Interviewer: The target is a DUF4178 domain-containing protein from an unclassified Exiguobacterium: MLTYRPSAGPCLEPQPLLNATLKLIPRDGYVTEMTIRFFEDGTVSRTTAFRHAESRDPWTLPKTKHERFDSEEGMILYQRLLSLNTPTWKKYYRHYDQIMDGTEWNLTIENQQGGRCEYGGDMIFPPEWNETRTLFGLEPLPSNYEYILSD

The starting nanobody, numbered sequentially along its chain, is: QVQLQESGGGLVQPGGSLRLSCSASGSNFEDYDMGWYRQALGKQRELVANILPDGVPTYIDSVKGRFTISRDNAKNMVYLQMNSLKPEDTAVYFCNAQEVVDDPDDEPDQYWGQGTQVTVSS

Computed backbone of the complex, before any changes:
Amino acid sequence: MLTYRPSAGPCLEPQPLLNATLKLIPRDGYVTEMTIRFFEDGTVSRTTAFRHAESRDPWTLPKTKHERFDSEEGMILYQRLLSLNTPTWKKYYRHYDQIMDGTEWNLTIENQQGGRCEYGGDMIFPPEWNETRTLFGLEPLPSNYEYILSD
Amino acid sequence: QVQLQESGGGLVQPGGSLRLSCSASGSNFEDYDMGWYRQALGKQRELVANILPDGVPTYIDSVKGRFTISRDNAKNMVYLQMNSLKPEDTAVYFCNAQEVVDDPDDEPDQYWGQGTQVTVSS
């Protein structure tokens, strides 16, 4: 093989049957859960679920947004996921003594072979956060909105 | 503006199987999350299974491994294959369609069928 692909870590190999879920948990408003699913035929879906933070009833379905991507677009999304370099991320991004006033987040990546990676934080984000946000269909944060810490 | 019609209910012995069908008419089927709910006598209606436009299902824990939801977007059909039925599965089963949204402040319309009875009895 003449092309070297960087290690994607245990939860990103083998492809294509991955699920990547970004969950945003603000202090108030909607809990937003965005899932990218890569299918065997190469197509990709991105689903956004909006659930009120007050609702803990498992029988209440969230409101959902659905986006579908063909295999060409899906490959681009997959490569963007790899480019986040999640194996280099800390497991948790938080300050020791910061005021907890803002958004908690969780990113979970799973494959069908049982590999699972989880990352999270509270108002502190990896350097690739705007790339992460736009991958999941969110607008990037402006440069003066939040600060980003990395090891 | 979606009309839903269920079929396939009936009486079955424990351990048996049934296949429920739901036909949808009136709107673009891919604009809806489709689901099956059930209501046992004297109980609140509860989710059983849901299936997104891309075919990805979700189940409550008590039916995982026994029930399979599927959809055929070309035929505007949703199915619930129920295997290994138990007496506690006895209920009226309802088909549901909930509109997808673009914005969390939207209020999605929901549509319900009239229900089909499933009875699991020895």
């Amino acid at each position: 093989m003449l092309t070297y692909r960087p290690s994607a870590g245990p939860c990103l190999e083998p492809q294509p049957l991955l699920n990547a879920t970004l969950k945003l948990i603000p202090r108030d408003g909607y809990v937003t859960e965005m899932t990218i699913r890569f299918f065997e035929d190469g197509t990709v879906s991105r689903t956004t679920a909006f659930r009120h933070a007050e609702s803990r009833d498992p029988w209440t379905l969230p409101k959902t947004k659905h986006e579908r991507f063909d295999s060409e677009e899906g490959m681009i999304l997959y490569q963007r996921l790899l480019s986040l370099n999640t194996p280099t991320w800390k497991k948790y991004y938080r300050h020791y003594d910061q005021i907890m006033d803002g958004t908690e987040w969780n990113l979970t990546i799973e494959n069908q072979q049982g590999g699972r990676c989880e990352y999270g934080g509270d108002m502190i984000f990896p350097p690739e956060w705007n790339e992460t946000r736009t991958l999941f269909g969110l607008e990037p944060l402006p440069s003066n909105y939040e600060y980003i810490l990395s090891d | 503006q979606v009309q839903l019609q269920e079929s396939g209910g009936g009486l079955v012995q424990p351990g048996g199987s049934l296949r429920l069908s739901c036909s949808a008419s009136g709107s673009n089927f891919e604009d809806y999350d489709m689901g099956w709910y059930r209501q046992a006598l004297g109980k609140q209606r509860e989710l059983v299974a849901n299936i997104l436009p891309d075919g990805v299902p979700t189940y409550i824990d008590s039916v995982k491994g026994r029930f399979t939801i599927s959809r055929d977007n070309a035929k505007n059909m949703v199915y619930l294959q129920m295997n290994s039925l138990k007496p506690e599965d006895t209920a009226v089963y309802f088909c549901n369609a909930q509109e997808v949204v673009d914005d969390p402040d939207d209020e999605p319309d929901q549509y319900w069928g009239q229900g089909t009875q499933v009875t699991v009895s020895s």

Designer: Every structure here, and every gain, loss or tie, is computed rather than measured.

Interviewer: Claim: the V56->F mutant binds better than the starting nanobody. Agree or disagree?

Designer: Agree, it is predicted to bind better. In CDR2, both valine and phenylalanine rest against target R37, but the binder's D54 now also forms a salt bridge with that arginine. The broad ring may help position R37 for the pairing. This mutant becomes the template, the design we build on.

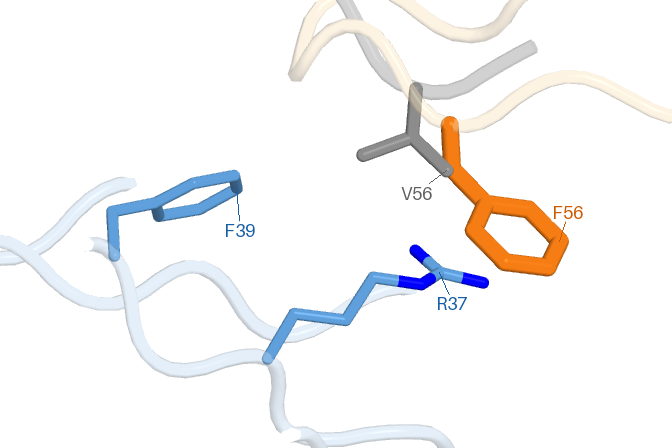
V56->F beside target R37 and F39, with the old side chain gray, the new one orange and target residues blue. Dashes in these pictures mark polar contacts in a single prediction; the text follows the consensus of the predictions, so the two can differ.

Interviewer: Could you say whether F56->Y/P104->E is favourable?

Designer: It is predicted to be neutral, so the template stays. Tyrosine still lies against target R37. In CDR3, glutamate keeps proline's contacts with target Y30, F50 and K63, except for a backbone hydrogen bond to Y30. Binder E107 also loses its salt bridge to target K63, at no evident net cost.

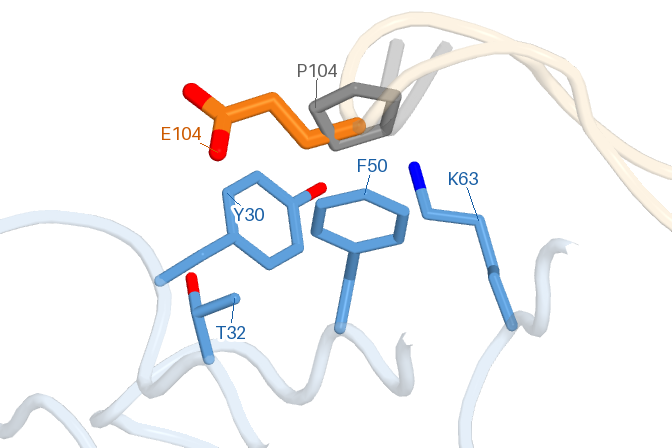
P104->E with target Y30, T32, F50 and K63.

Interviewer: Does F56->G strengthen the binder's hold?

Designer: No, predicted binding gets weaker. Glycine has no side chain to replace the ring, and contact with target R37 nearly vanishes, which probably explains the drop.

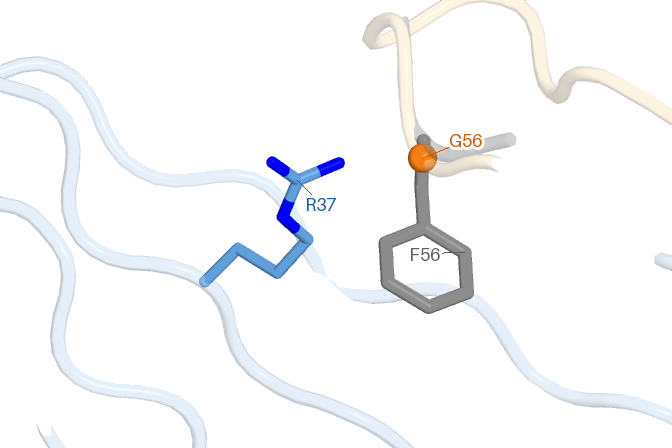
F56->G beside target R37.

Interviewer: Up, down or flat: binding after F56->I?

Designer: Far down, in the prediction. Isoleucine still touches target R37, so the contacts don't explain the size of the loss. Perhaps a branched side chain suits arginine's flat, charged end less well than a ring does. F56 stays.

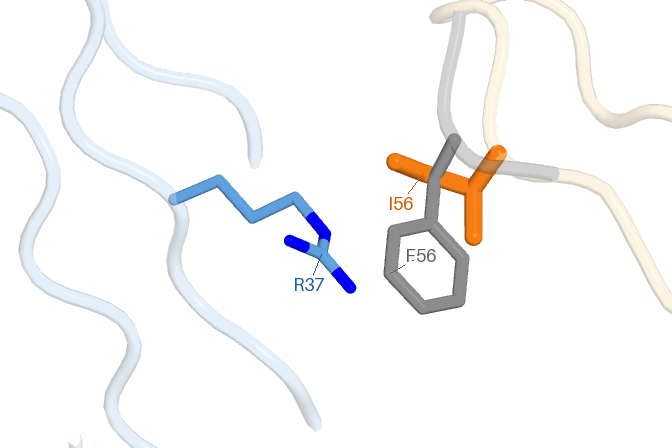
F56->I beside target R37.

Interviewer: If we swap in P53->T, does the binder hold on any differently?

Designer: Yes, its modelled hold loosens. Both residues meet target H66 from CDR2, but binder D33 and V101 stop packing against target T64. Proline's rigidity may help seat the surrounding loops.

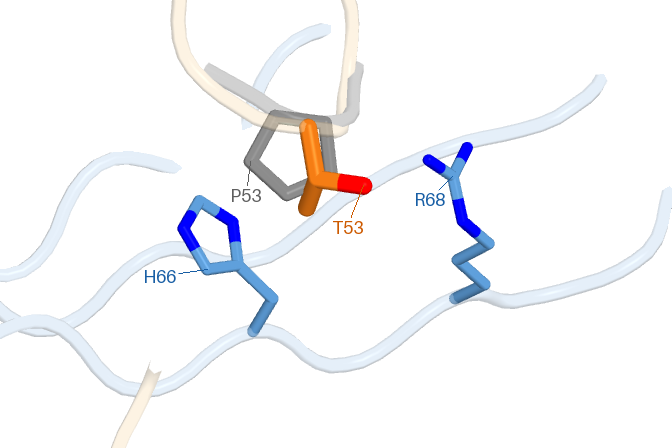
P53->T with target H66 and R68.

Interviewer: Should L52->V/E107->L count as a gain of binding?

Designer: No, it is a large predicted loss. The shorter valine all but loses leucine's contact with target T47, and removing E107's charge ends its salt bridge with target K63. Either mutation, or both, could be responsible.

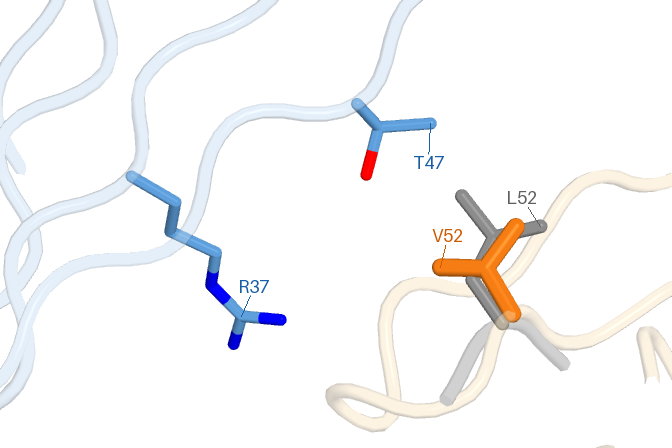
L52->V with target R37 and T47.

Interviewer: Claim: P104->M binds better than the template. Agree or disagree?

Designer: Disagree; the prediction is about equal. Like proline, methionine sits against target Y30 and F50 and makes a backbone hydrogen bond with K63. The bond to Y30 goes again, suggesting it is dispensable. The template keeps proline.

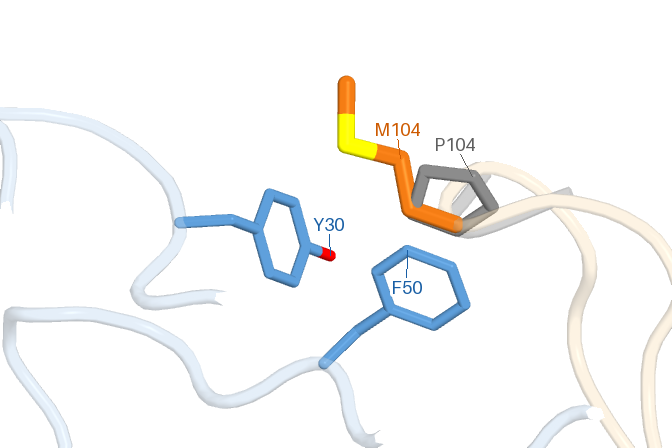
P104->M with target Y30 and F50.

Interviewer: Is Q98->R/V100->T a favourable change?

Designer: Yes, it is predicted to be favourable, and both CDR3 mutations join F56 in the template. Glutamine hydrogen-bonds to the backbone of target P62; arginine, longer and richer in donors, bonds to the backbones of both L61 and P62 and lies against L61. Threonine settles against target T64 and H66, which valine only grazes. Binder D31 gains a salt bridge with target R68, while binder D33 and V101 lose their packing against T64. Neither mutation can take sole credit.

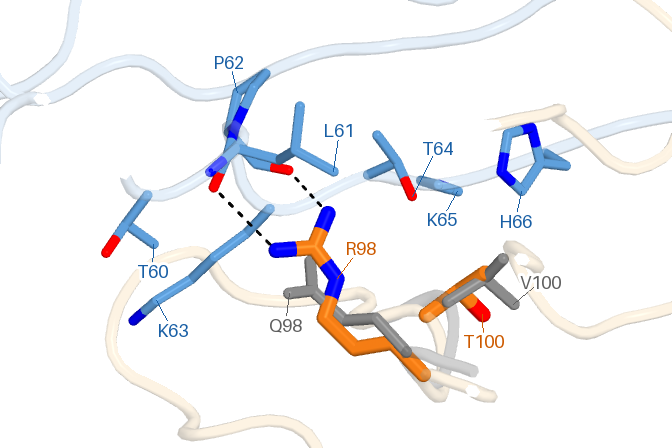
Q98->R/V100->T along the target stretch from T60 to H66.

Interviewer: Does P53->H strengthen binding?

Designer: No, binding is expected to weaken. Histidine keeps proline's contact with target H66, adds a hydrogen bond to it and reaches R68. However, binder R98 loses its bond to target P62, so the larger residue may disturb the fit elsewhere.

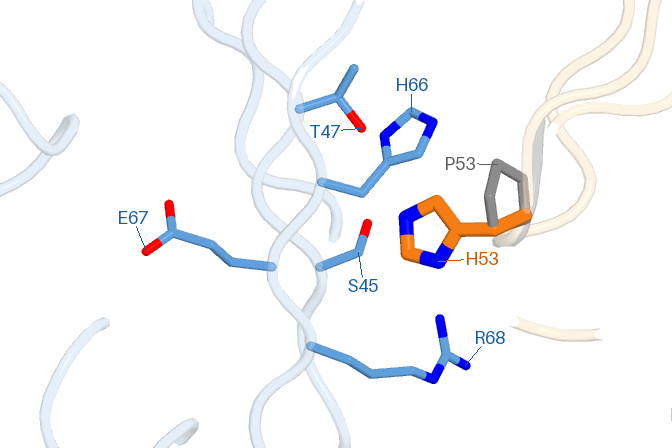
P53->H with target S45, T47, H66, E67 and R68.

Interviewer: Up, down or flat after F56->Y/R98->Q?

Designer: Down, as computed. Tyrosine maintains the contact with target R37, while glutamine keeps the bond to target P62 but gives up both interactions with L61. Since tyrosine appears in an earlier neutral mutant, losing arginine is the likelier cause, though it isn't isolated here.

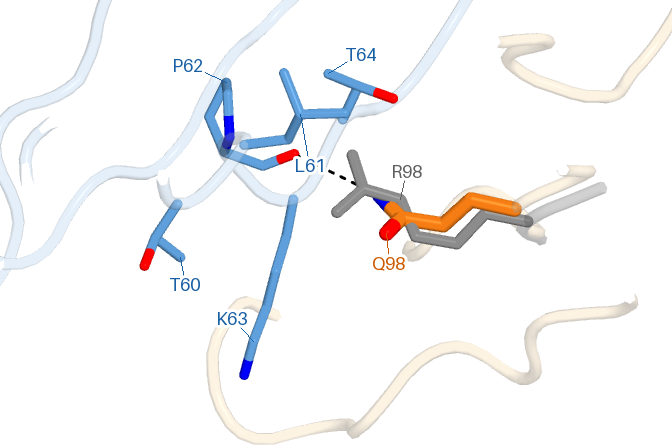
R98->Q along the target stretch from T60 to T64.

Interviewer: With D33->L/V101->D swapped in, does the hold change?

Designer: Yes, the predicted hold falls sharply. In the template, D33 in CDR1 hydrogen-bonds to target T64 and H66, while V101 in CDR3 nestles against target F50 and K63 and pairs backbones with T64. The mutant can't be placed reliably, so its contacts are unknown. Leucine's side chain cannot hydrogen-bond, and aspartate puts charge where a nonpolar group sits; either could hurt.

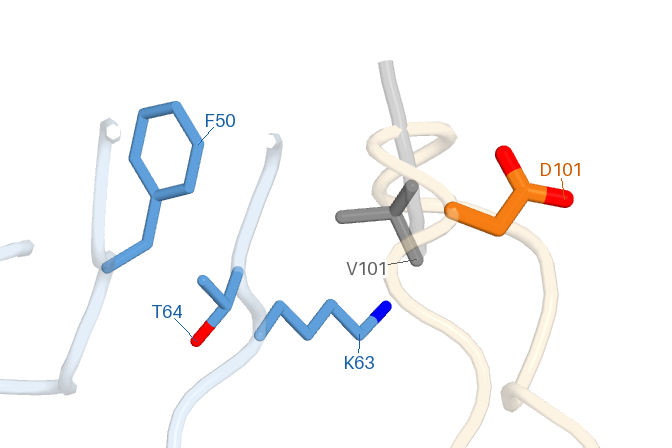
V101->D with target F50, K63 and T64.

Interviewer: Is V101->K/D106->W a gain-of-binding mutant?

Designer: No, it is predicted to lose heavily. Both positions keep their backbone hydrogen bonds, 101 to target T64 and 106 to target K63, but lysine loses valine's packing against F50 and K63. That may be the main cost, and a new salt bridge from binder D102 to target K65 doesn't rescue the mutant.

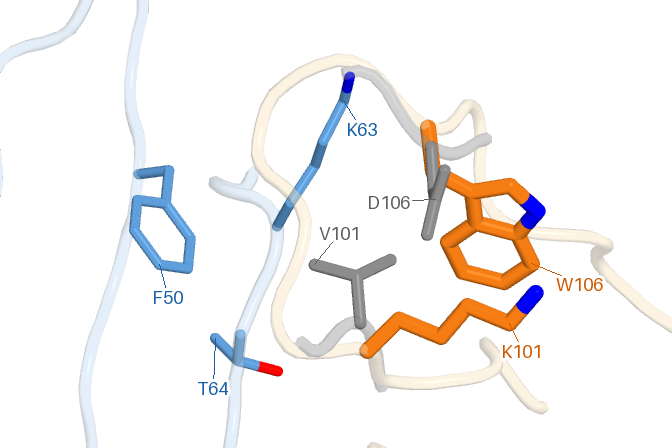
V101->K/D106->W with target F50, K63 and T64.

Interviewer: Claim: V101->N improves on the template. Agree or disagree?

Designer: Disagree; its computed binding is far worse. Asparagine keeps the backbone bond to target T64 but loses the packing against F50 and K63, although binder D102 now touches target K65. This single mutation isolates position 101 and suggests that valine's nonpolar fit matters greatly.

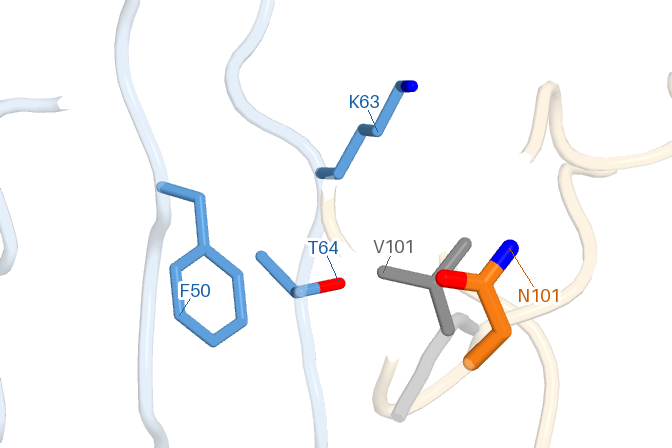
V101->N with target F50, K63 and T64.

Interviewer: Would you call P53->N favourable?

Designer: No, the prediction is unfavourable. Contact with target H66 persists, but binder D31 loses its salt bridge to target R68. Each replacement for this proline costs a contact elsewhere, which fits a role in shaping the loop.

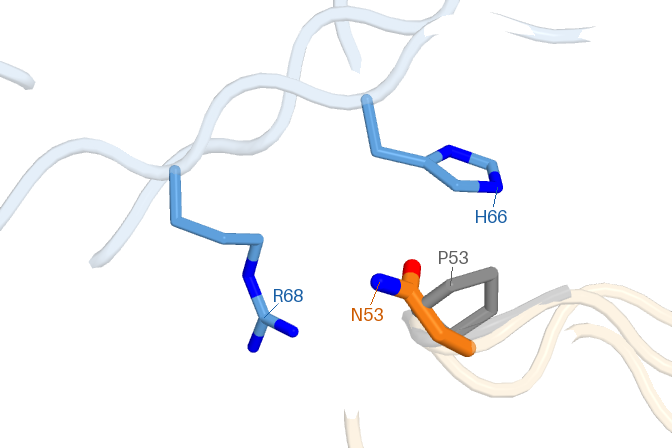
P53->N with target H66 and R68.

Interviewer: Does D106->E tighten the hold?

Designer: No, predicted binding stays roughly where it is. Both residues bond to target K63 through the CDR3 backbone, so the extra side-chain length probably matters little. D106 stays.

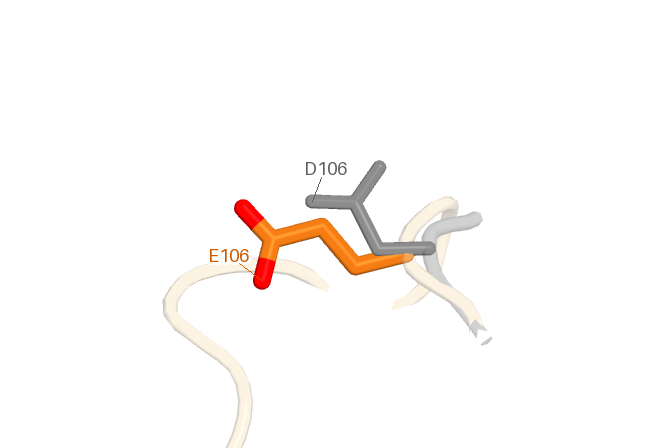
D106->E, with no target residue close enough to be drawn.

Interviewer: Up, down or flat for V101->Y/P104->K?

Designer: Steeply down, by prediction. Tyrosine keeps valine's contacts and adds packing against target T64, which binder T100 loses. Lysine retains contact with target F50 and K63 but leaves Y30. The bulky ring may crowd the site, or lysine may be unwelcome near the positive K63; the two can't be separated.

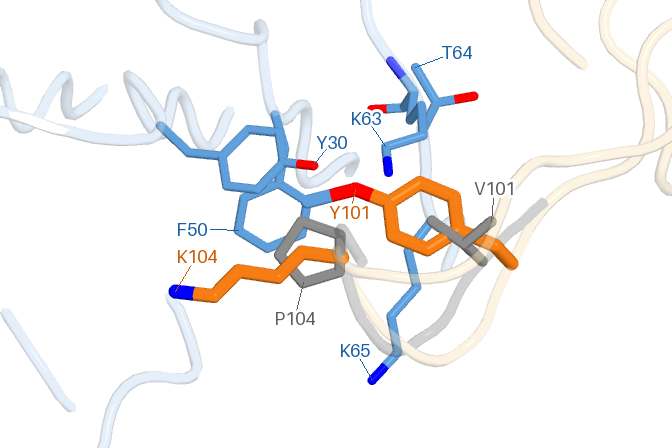
V101->Y/P104->K with target Y30, F50, K63, T64 and K65.

Interviewer: Should E30->V/D105->E be considered a gain?

Designer: No, the modelled effect is neutral. In CDR1, valine makes a backbone hydrogen bond with target R68, which glutamate hardly reaches, but no net benefit shows. Either acid at binder position 105 only brushes target Y30 and K63.

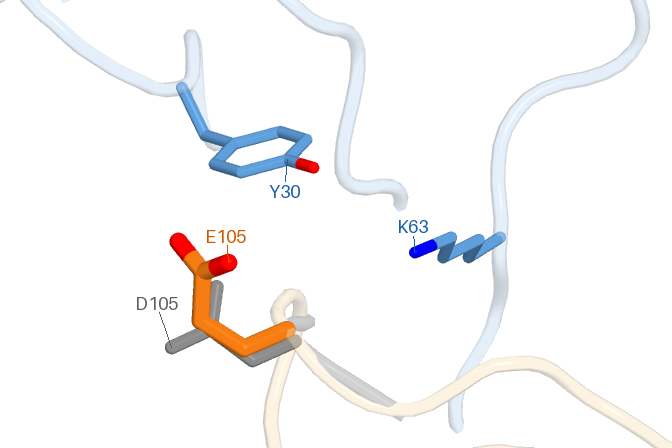
D105->E with target Y30 and K63.

Interviewer: Which design comes out best overall?

Designer: The V56->F/Q98->R/V100->T template, with a confidently modelled interface and far better predicted binding than the start: QVQLQESGGGLVQPGGSLRLSCSASGSNFEDYDMGWYRQALGKQRELVANILPDGFPTYIDSVKGRFTISRDNAKNMVYLQMNSLKPEDTAVYFCNARETVDDPDDEPDQYWGQGTQVTVSS

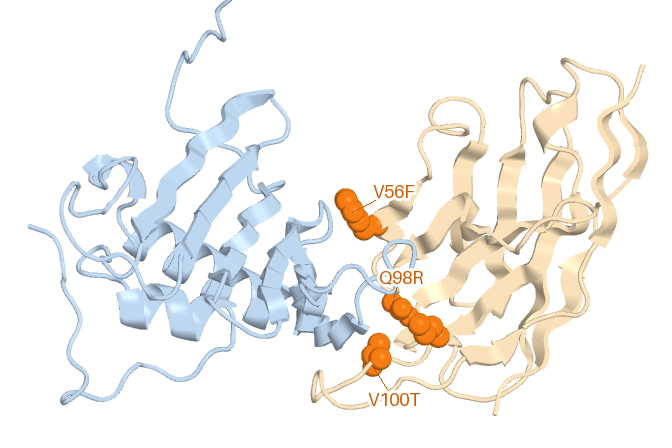
The final complex, with the target pale blue, the binder pale orange and the side chains from V56->F/Q98->R/V100->T as orange spheres.

Interviewer: What does this target want from a binder?

Designer: The predictions favour an aromatic ring at binder position 56 against target R37, a proline at 53 beside target H66, and a compact, nonpolar valine at 101 against target F50 and K63. They also favour R98 and T100 together, reaching the target's L61–P62 loop and the strand carrying T64 and H66.

Around these, binder D31, D54 and E107 pair with target R68, R37 and K63 respectively, and binder D33 hydrogen-bonds to target T64 and H66, though none of these acids is varied alone. Binder positions 30, 104, 105 and 106 tolerate some changes without improving.

The predictions argue against glycine or isoleucine at 56, replacing P53, and shortening L52 while removing E107's charge. Above all, they favour leaving V101 alone, since every mutant with a polar, charged or bulky residue there fares far worse.